# Binding a mixed surface on an archaeal adenylyltransferase

The site considered here, on archaeal nicotinamide-nucleotide adenylyltransferase, mixes phenylalanine and proline rings with charged side chains and exposed loop backbone. A binder must cover the nonpolar groups while offering partners to polar groups that lose their water.

Target sequence: MPEPLEKPCHSKSGGEEGIQAAPVGTSEKRFNRALYVGRFQPFHLGHLEAVKHILRNAEEIIIVVGSAQESHTLDNPFTAGERAYMIRIALNEAGIDPAKYYIIPVIDLDVHGIWVSHVCSYVPKFDVVYSNEPLTRRLFIESGFKVESIPFFKRNVCSATEIRRRMLANANWEELLPKSVVNFIKEIKGIERLKDLAKTDKVQD

Starting minibinder: MKQTLIIDVIRESFDENGKLISREMFPFETTYDVPISPSAIEEYMQKVEDHVLAGASDNDKFTLDYDIEDE

Predicted complex (target, then binder):
């Protein structure tokens, strides 16, 4: 249980902060290009809201599809290509300009100490990393990058793990995903794939 | 030698039309006798997140940031 703190709880209006307020007549965002890393197994509404937030603060976004080598397991049922396509169709459905984003699959390395340089070899330069994951944040901070937190709405709090659990249970999983992604998962028979993976005990070869 | 993990939670509440009603900041902290690891941060942030979400409306928007202070 978190311990309460005595710090002030007052919020501030946006009217008295230093540099954040842009001068009249400029539309330049805080950042030119942001990096956003996730597995996207699958891409869900929480991810979409994160992308929208990041694009309000950056001119472009690099969406790194992590663990690109993983597919056809209970924790990683979809291929990197399927995940990249889910992102593309969801962003198109949301009306996001395709010129504003990159979708770049990156495989894992077992060595955390070079993971940042590994990711950097696959992507163009970026000014900021958006992540709520402490290890990801630490690795980029130690490499000298600026890291920002991603806000989230309570209504979008449902992890990819919970979505996959609902898919297996025939529970209400569709409301947590963009409609285009729901339709794509059905088209590729993704629920059937996931259920078959759950039936495979230790007897498979 | 102690380190304090401070988590600042920003909560923004919106009406049915998407208009911002309020913005509040709630700090949470805990102290460790050893250097704080990423897994310890993740564990405590999850506890703070669970706590603040339990009393929240579906339209509440949250940002969690952390900082570490040496004693």
């Amino acid at each position: 249980m978190p311990e309460p703190l005595e710090k002030p709880c007052h919020s501030k209006s946006g009217g008295e902060e230093g540099i954040q307020a842009a001068p009249v007549g400029t539309s330049e965002k805080r950042f030119n290009r942001a990096l956003y890393v996730g597995r996207f197994q699958p891409f869900h509404l929480g991810h979409l809201e994160a992308v929208k937030h990041i694009l309000r603060n950056a001119e472009e976004i690099i969406i790194v599809v992590g663990s690109a080598q993983e597919s056809h397991t209970l924790d990683n049922p979809f291929t990197a290509g399927e995940r990249a396509y889910m992102i593309r169709i969801a962003l198109n459905e949301a009306g996001i300009d395709p010129a504003k984003y990159y979708i770049i699959p990156v495989i894992d390395l077992d060595v955390h100490g070079i993971w940042v340089s590994h990711v950097c070899s696959y992507v163009p330069k970026f000014d900021v990393v958006y992540s709520n994951e402490p290890l990801t944040r630490r690795l980029f901070i130690e490499s000298g990058f600026k890291v920002e937190s991603i806000p989230f709405f309570k209504r979008n709090v449902c992890s990819a793990t919970e979505i996959r659990r609902r898919m297996l249970a025939n529970a209400n999983w569709e409301e947590l995903l963009p409609k285009s992604v729901v339709n794509f998962i059905k088209e590729i028979k993704g629920i059937e794939r996931l259920k078959d993976l759950a039936k495979t005990d230790k007897v498979q070869d | 030698m102690k380190q304090t993990l401070i988590i600042d939670v920003i909560r923004e509440s919106f009406d049915e039309n998407g208009k911002l009603i309020s913005r509040e900041m709630f700090p949470f902290e805990t102290t460790y006798d050893v250097p704080i690891s990423p897994s310890a941060i993740e564990e405590y942030m999850q506890k703070v997140e669970d706590h603040v979400l339990a009393g929240a409306s579906d339209n509440d928007k949250f940002t969690l940031d952390y900082d570490i202070e040496d004693e």

All structures and outcomes here are computed rather than measured, so real binding may differ.

The binder has 71 residues, so higher numbers always belong to the target, and lower ones to the binder unless stated otherwise. Its third strand runs along target Ser149 to Phe153, its helix reaches from Pro134 to Val157, and the connecting loop hydrogen-bonds to Lys154 and Arg155. Each mutant is built from, and compared with, the incumbent, the best design so far.

## The third strand and the Phe152 loop

V48T+F62V changes Val48, a helix residue without steady target contact, and Phe62, which lies against target Phe152 and shares a backbone hydrogen bond with it. Predicted binding is greatly reduced. The complex cannot be placed reliably, so no new contacts can be read. Valine may be too small to replace the ring, or threonine may disturb the helix.

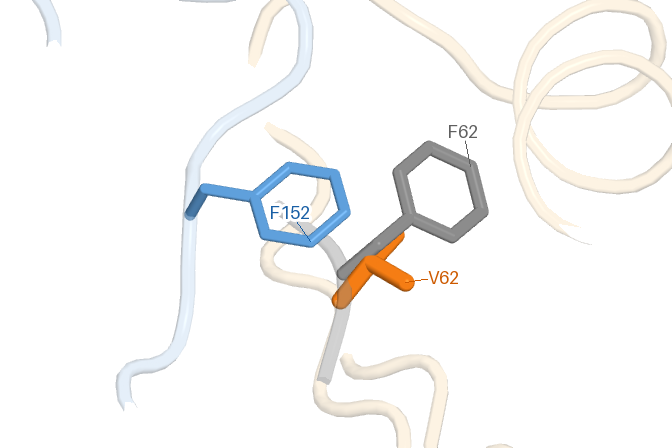
F62V beside target Phe152, with the old side chain gray, the new one orange and target residues blue. The close-ups each come from a single predicted structure, whose polar contacts are dashed; the text goes by what most predictions agree on, which may be fewer bonds.

In P38Y+F62I, the same phenylalanine is replaced along with Pro38, which touches target Leu135 and Arg138. The pair is computed to be unfavorable. Tyr38 adds Pro134 and Ile62 keeps both interactions with Phe152, but binder Tyr66 leaves Arg137. That loss, or a poorer fit of isoleucine, may outweigh the gain.

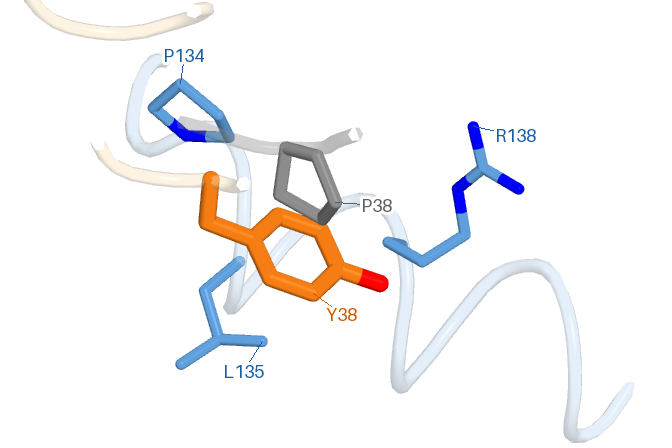
P38Y with target Pro134, Leu135 and Arg138.

I6Y+K61I alters Ile6, off the interface in the first strand, and Lys61, which rests on Pro151 and Phe153 near the like charge of target Arg56. This is predicted to impair binding severely. No trustworthy arrangement emerges, leaving the cause open, although a bulky tyrosine could strain the binder's fold.

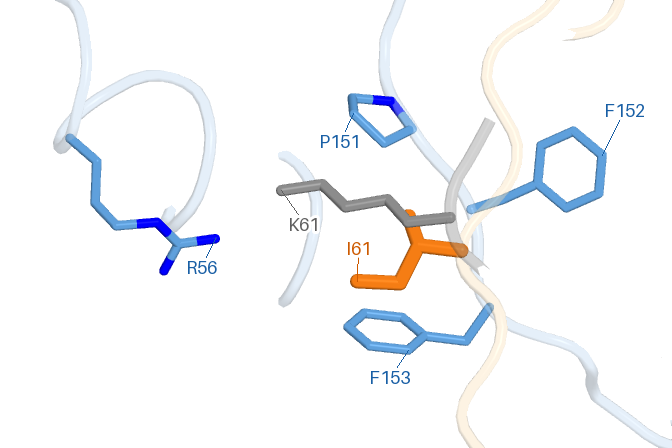
K61I with target Arg56, Pro151, Phe152 and Phe153.

## The surfaces around Pro134 and Pro151

M45K+Y66F, still on the starting design, replaces helix residue Met45, which has no steady target partner, and strand residue Tyr66, which leans on Arg137. Predicted binding is improved, and this mutant becomes the incumbent.

The binder shifts. Lys45 forms a salt bridge with Glu133, hydrogen-bonds to the Asn132 backbone and lies along Pro134, while Phe66 touches Asn132, Pro134 and Arg137. Ile68 gains Arg138, though Glu42 leaves Pro134 and Glu49 leaves Phe152. Lysine plausibly complements the target's acid, and removing the hydroxyl may let the ring settle better, but their contributions cannot be separated.

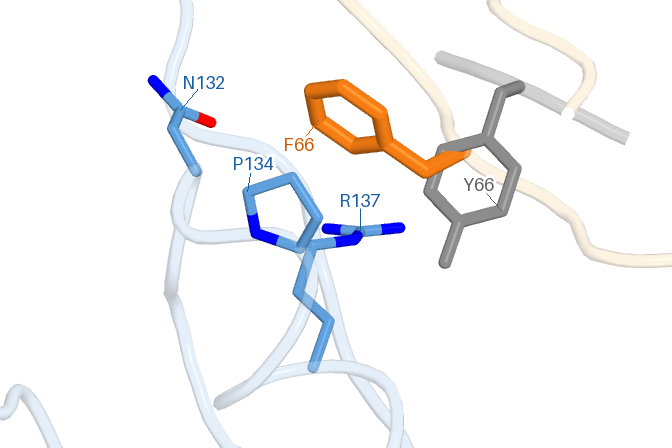
Y66F with target Asn132, Pro134 and Arg137.

K45F+F62Y exchanges that lysine, partner to Asn132, Glu133 and Pro134, and adds a hydroxyl to the ring facing Phe152. The combination is predicted to be strongly deleterious. Phe45 only grazes Asn132. Tyr62 keeps its contacts and Ala56 settles against Lys154, but Asp60 loses its backbone hydrogen bond there. The missing polar interactions probably contribute, as may the hydroxyl.

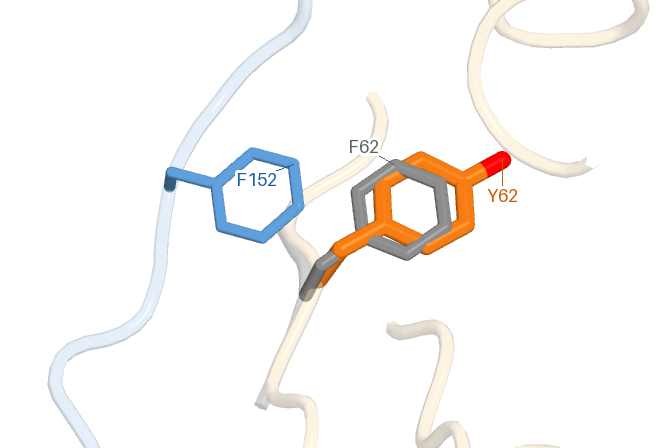
F62Y beside target Phe152, with the old binder laid onto the new pose.

S37D+K61M changes Ser37, a loop residue without steady target contact, and Lys61, still against Pro151 and Phe153. It is predicted to boost binding, and both replacements join the incumbent. Met61 has the same partners and Asp37 has none, so the contacts do not explain the gain. An uncharged, flexible chain may suit those rings, or aspartate may stabilize the start of the helix.

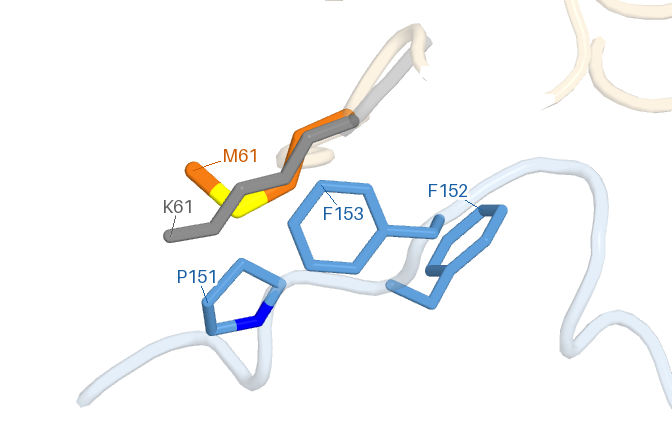
K61M with target Pro151, Phe152 and Phe153.

## The scaffold and the interface rim

Neither position in I10T+E16D, one in the first strand and one in a loop, steadily touches the target. Predicted binding is essentially unchanged, and the incumbent stays. Both new residues remain off the interface, which probably explains the tolerance, although Asp58 gains a backbone hydrogen bond to Arg155.

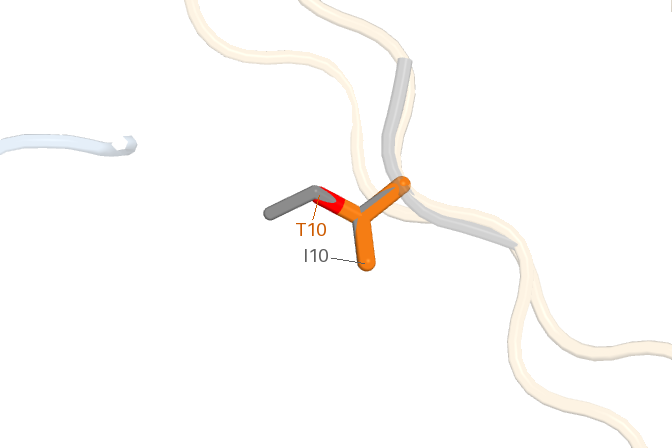
I10T, with the old binder laid onto the new pose and no target residue near enough to draw.

I10T+A40M pairs the same strand replacement with one at helix residue Ala40, also out of contact. This mutant is predicted to diminish binding. Neither new side chain engages the target, yet the binder shifts: Lys45 loses its salt bridge, Phe66 leaves Asn132 and Ile68 comes away from Arg138. Since I10T is tolerated in the preceding pair, an indirect effect of Met40 is the likelier, though unproven, cause.

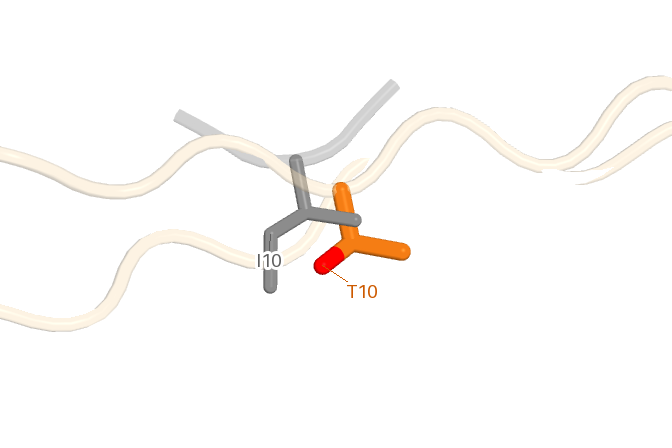
I10T, with no target residue near enough to draw.

S57D+I68Q replaces loop residue Ser57, which just brushes Lys154, and Ile68, which rests against Arg138 and makes a backbone hydrogen bond to it. The result is computed to be highly unfavorable. The binder moves, Gln68 has no steady partner, and Asp57 still only brushes the lysine despite its opposite charge. Isoleucine may help hold down this end of the third strand.

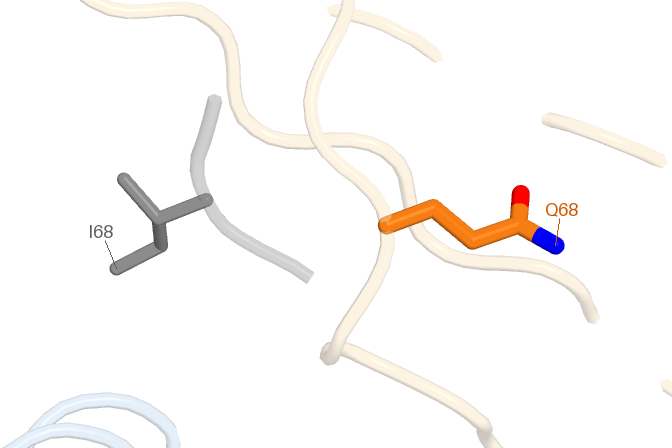
I68Q, with the old binder laid onto the new pose and no target residue near enough to draw.

## The strand and helix facing the target's rings

M61V+F66M changes Met61, over Pro151 and Phe153, and Phe66, among Asn132, Pro134 and Arg137. Predicted binding is sharply reduced. Val61 no longer reaches Pro151, and binder Phe14 loses Phe153. Met66 keeps the ring's partners and adds a backbone hydrogen bond to Arg137, while Leu5 gains Pro134. Valine may be too short, and methionine may substitute poorly for a flat, rigid ring.

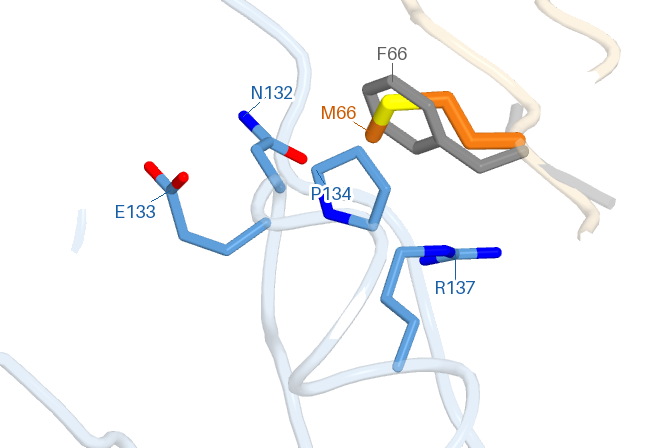
F66M with target Asn132, Glu133, Pro134 and Arg137.

S39K+E49M alters two helix residues that lack steady target contacts in the incumbent. It is predicted to be neutral and is not kept. Met49 reaches Phe152, while Lys39 finds no partner. Perhaps Phe152, already met by Phe62 and Leu64, has little surface left to bury.

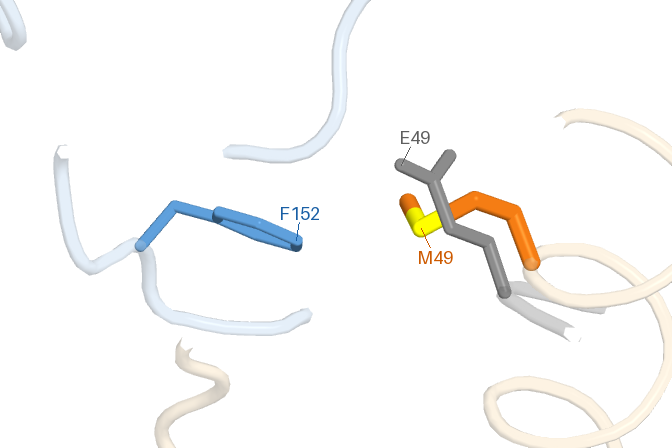
E49M beside target Phe152.

M25K+E49M combines that helix replacement with one at Met25, off the interface in the second strand. Predicted binding stays about level, and the incumbent remains. Met49 again touches Phe152, and Lys25 stays out of contact. Together, these mutants suggest that the extra nonpolar contact adds little.

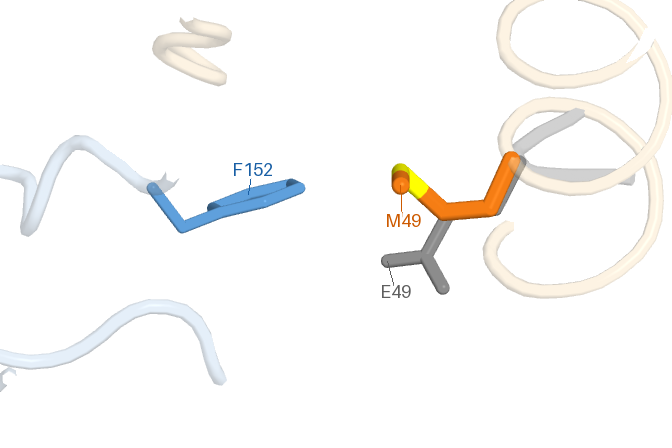
E49M and target Phe152 in the M25K+E49M mutant.

I41M+F62Y changes Ile41, on the helix against Pro134, and Phe62, against Phe152. The pair is predicted to impair binding greatly. Met41 extends to Leu135 while keeping Pro134, and Tyr62 retains both interactions with Phe152, so no lost contact explains the result. One possibility is that the hydroxyl is buried without a hydrogen-bond partner.

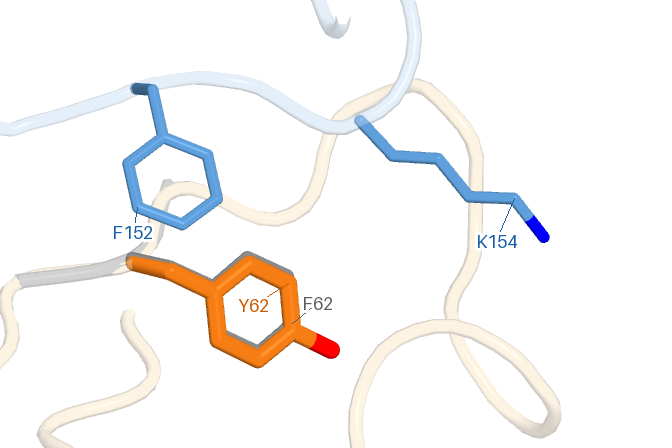
F62Y with target Phe152 and Lys154.

M61R+F62N puts polar side chains at the neighboring positions that cover Pro151, Phe152 and Phe153. Predicted binding is much reduced. Both keep their partners, Asn62 adds a hydrogen bond to the Phe152 backbone, and binder Leu53 gains Phe152. However, Phe14 leaves Phe153, Asp58 stops resting on Arg155, and Asp60 loses its backbone bond with Lys154. Polar groups probably cover these rings poorly, and arginine may be unwelcome near the target's basic residues.

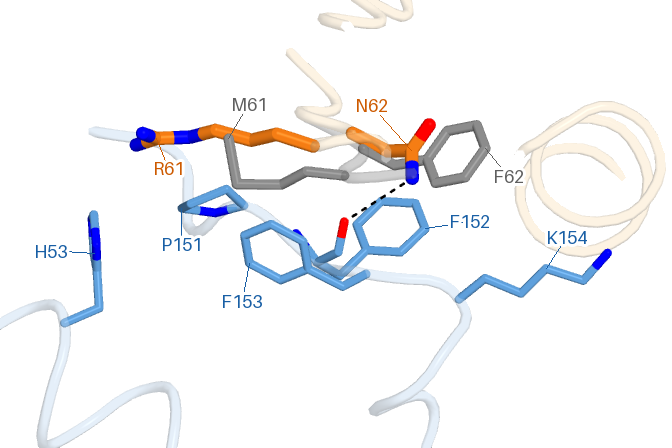
F62N and M61R with target His53, Pro151, Phe152, Phe153 and Lys154.

F62Y+F66L replaces the ring against Phe152 and the ring among Asn132, Pro134 and Arg137. It is predicted to be severely deleterious. Both positions retain their partners, Leu66 adds a backbone hydrogen bond to Arg137, and Ile68 gains Pro134, but Phe14 loses Phe153. Every mutant containing Tyr62 fares badly, which casts suspicion on the hydroxyl, although it is never tested alone.

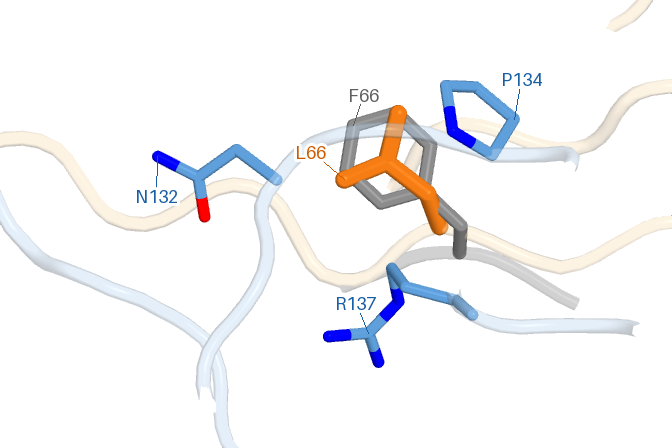
F66L with target Asn132, Pro134 and Arg137.

## The whole interface

The best design carries S37D+M45K+K61M+Y66F. Its predicted binding is greatly improved over the start, and its interface is modelled with confidence.

Final sequence: MKQTLIIDVIRESFDENGKLISREMFPFETTYDVPIDPSAIEEYKQKVEDHVLAGASDNDMFTLDFDIEDE

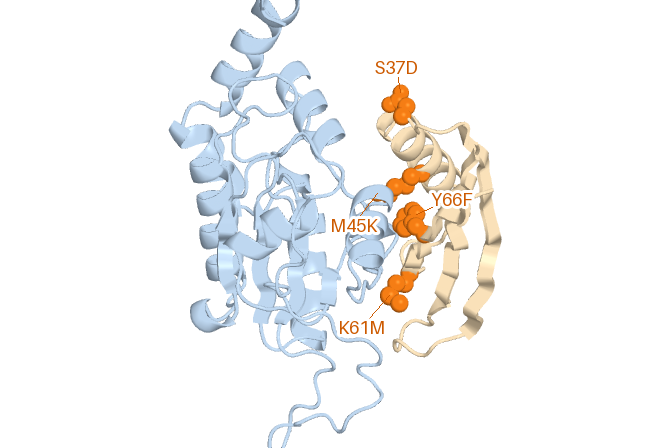
The final complex, with the target pale blue, the binder pale orange and side chains that differ from the start as orange spheres.

The predictions favor a binder that hydrogen-bonds along the target's backbone at Phe152, Lys154 and Arg155 while covering the nearby rings with nonpolar side chains. That means phenylalanine at binder position 62 against Phe152, and methionine at 61 across Pro151 and Phe153, supported by Phe14. Around Pro134, they favor lysine at 45 to pair with Glu133, phenylalanine at 66, and isoleucine at 68 against Arg138.

Because replacements come in pairs, each preference is an inference. With that caution, the predictions argue against smaller or more polar residues at 62, beta-branched or positively charged ones at 61, nonaromatic ones at 66, and giving up the charge at 45 or the nonpolar side chain at 68. Added bulk at 6 or 40 is suspect even without target contact, and a new nonpolar contact from 49 brings no predicted gain.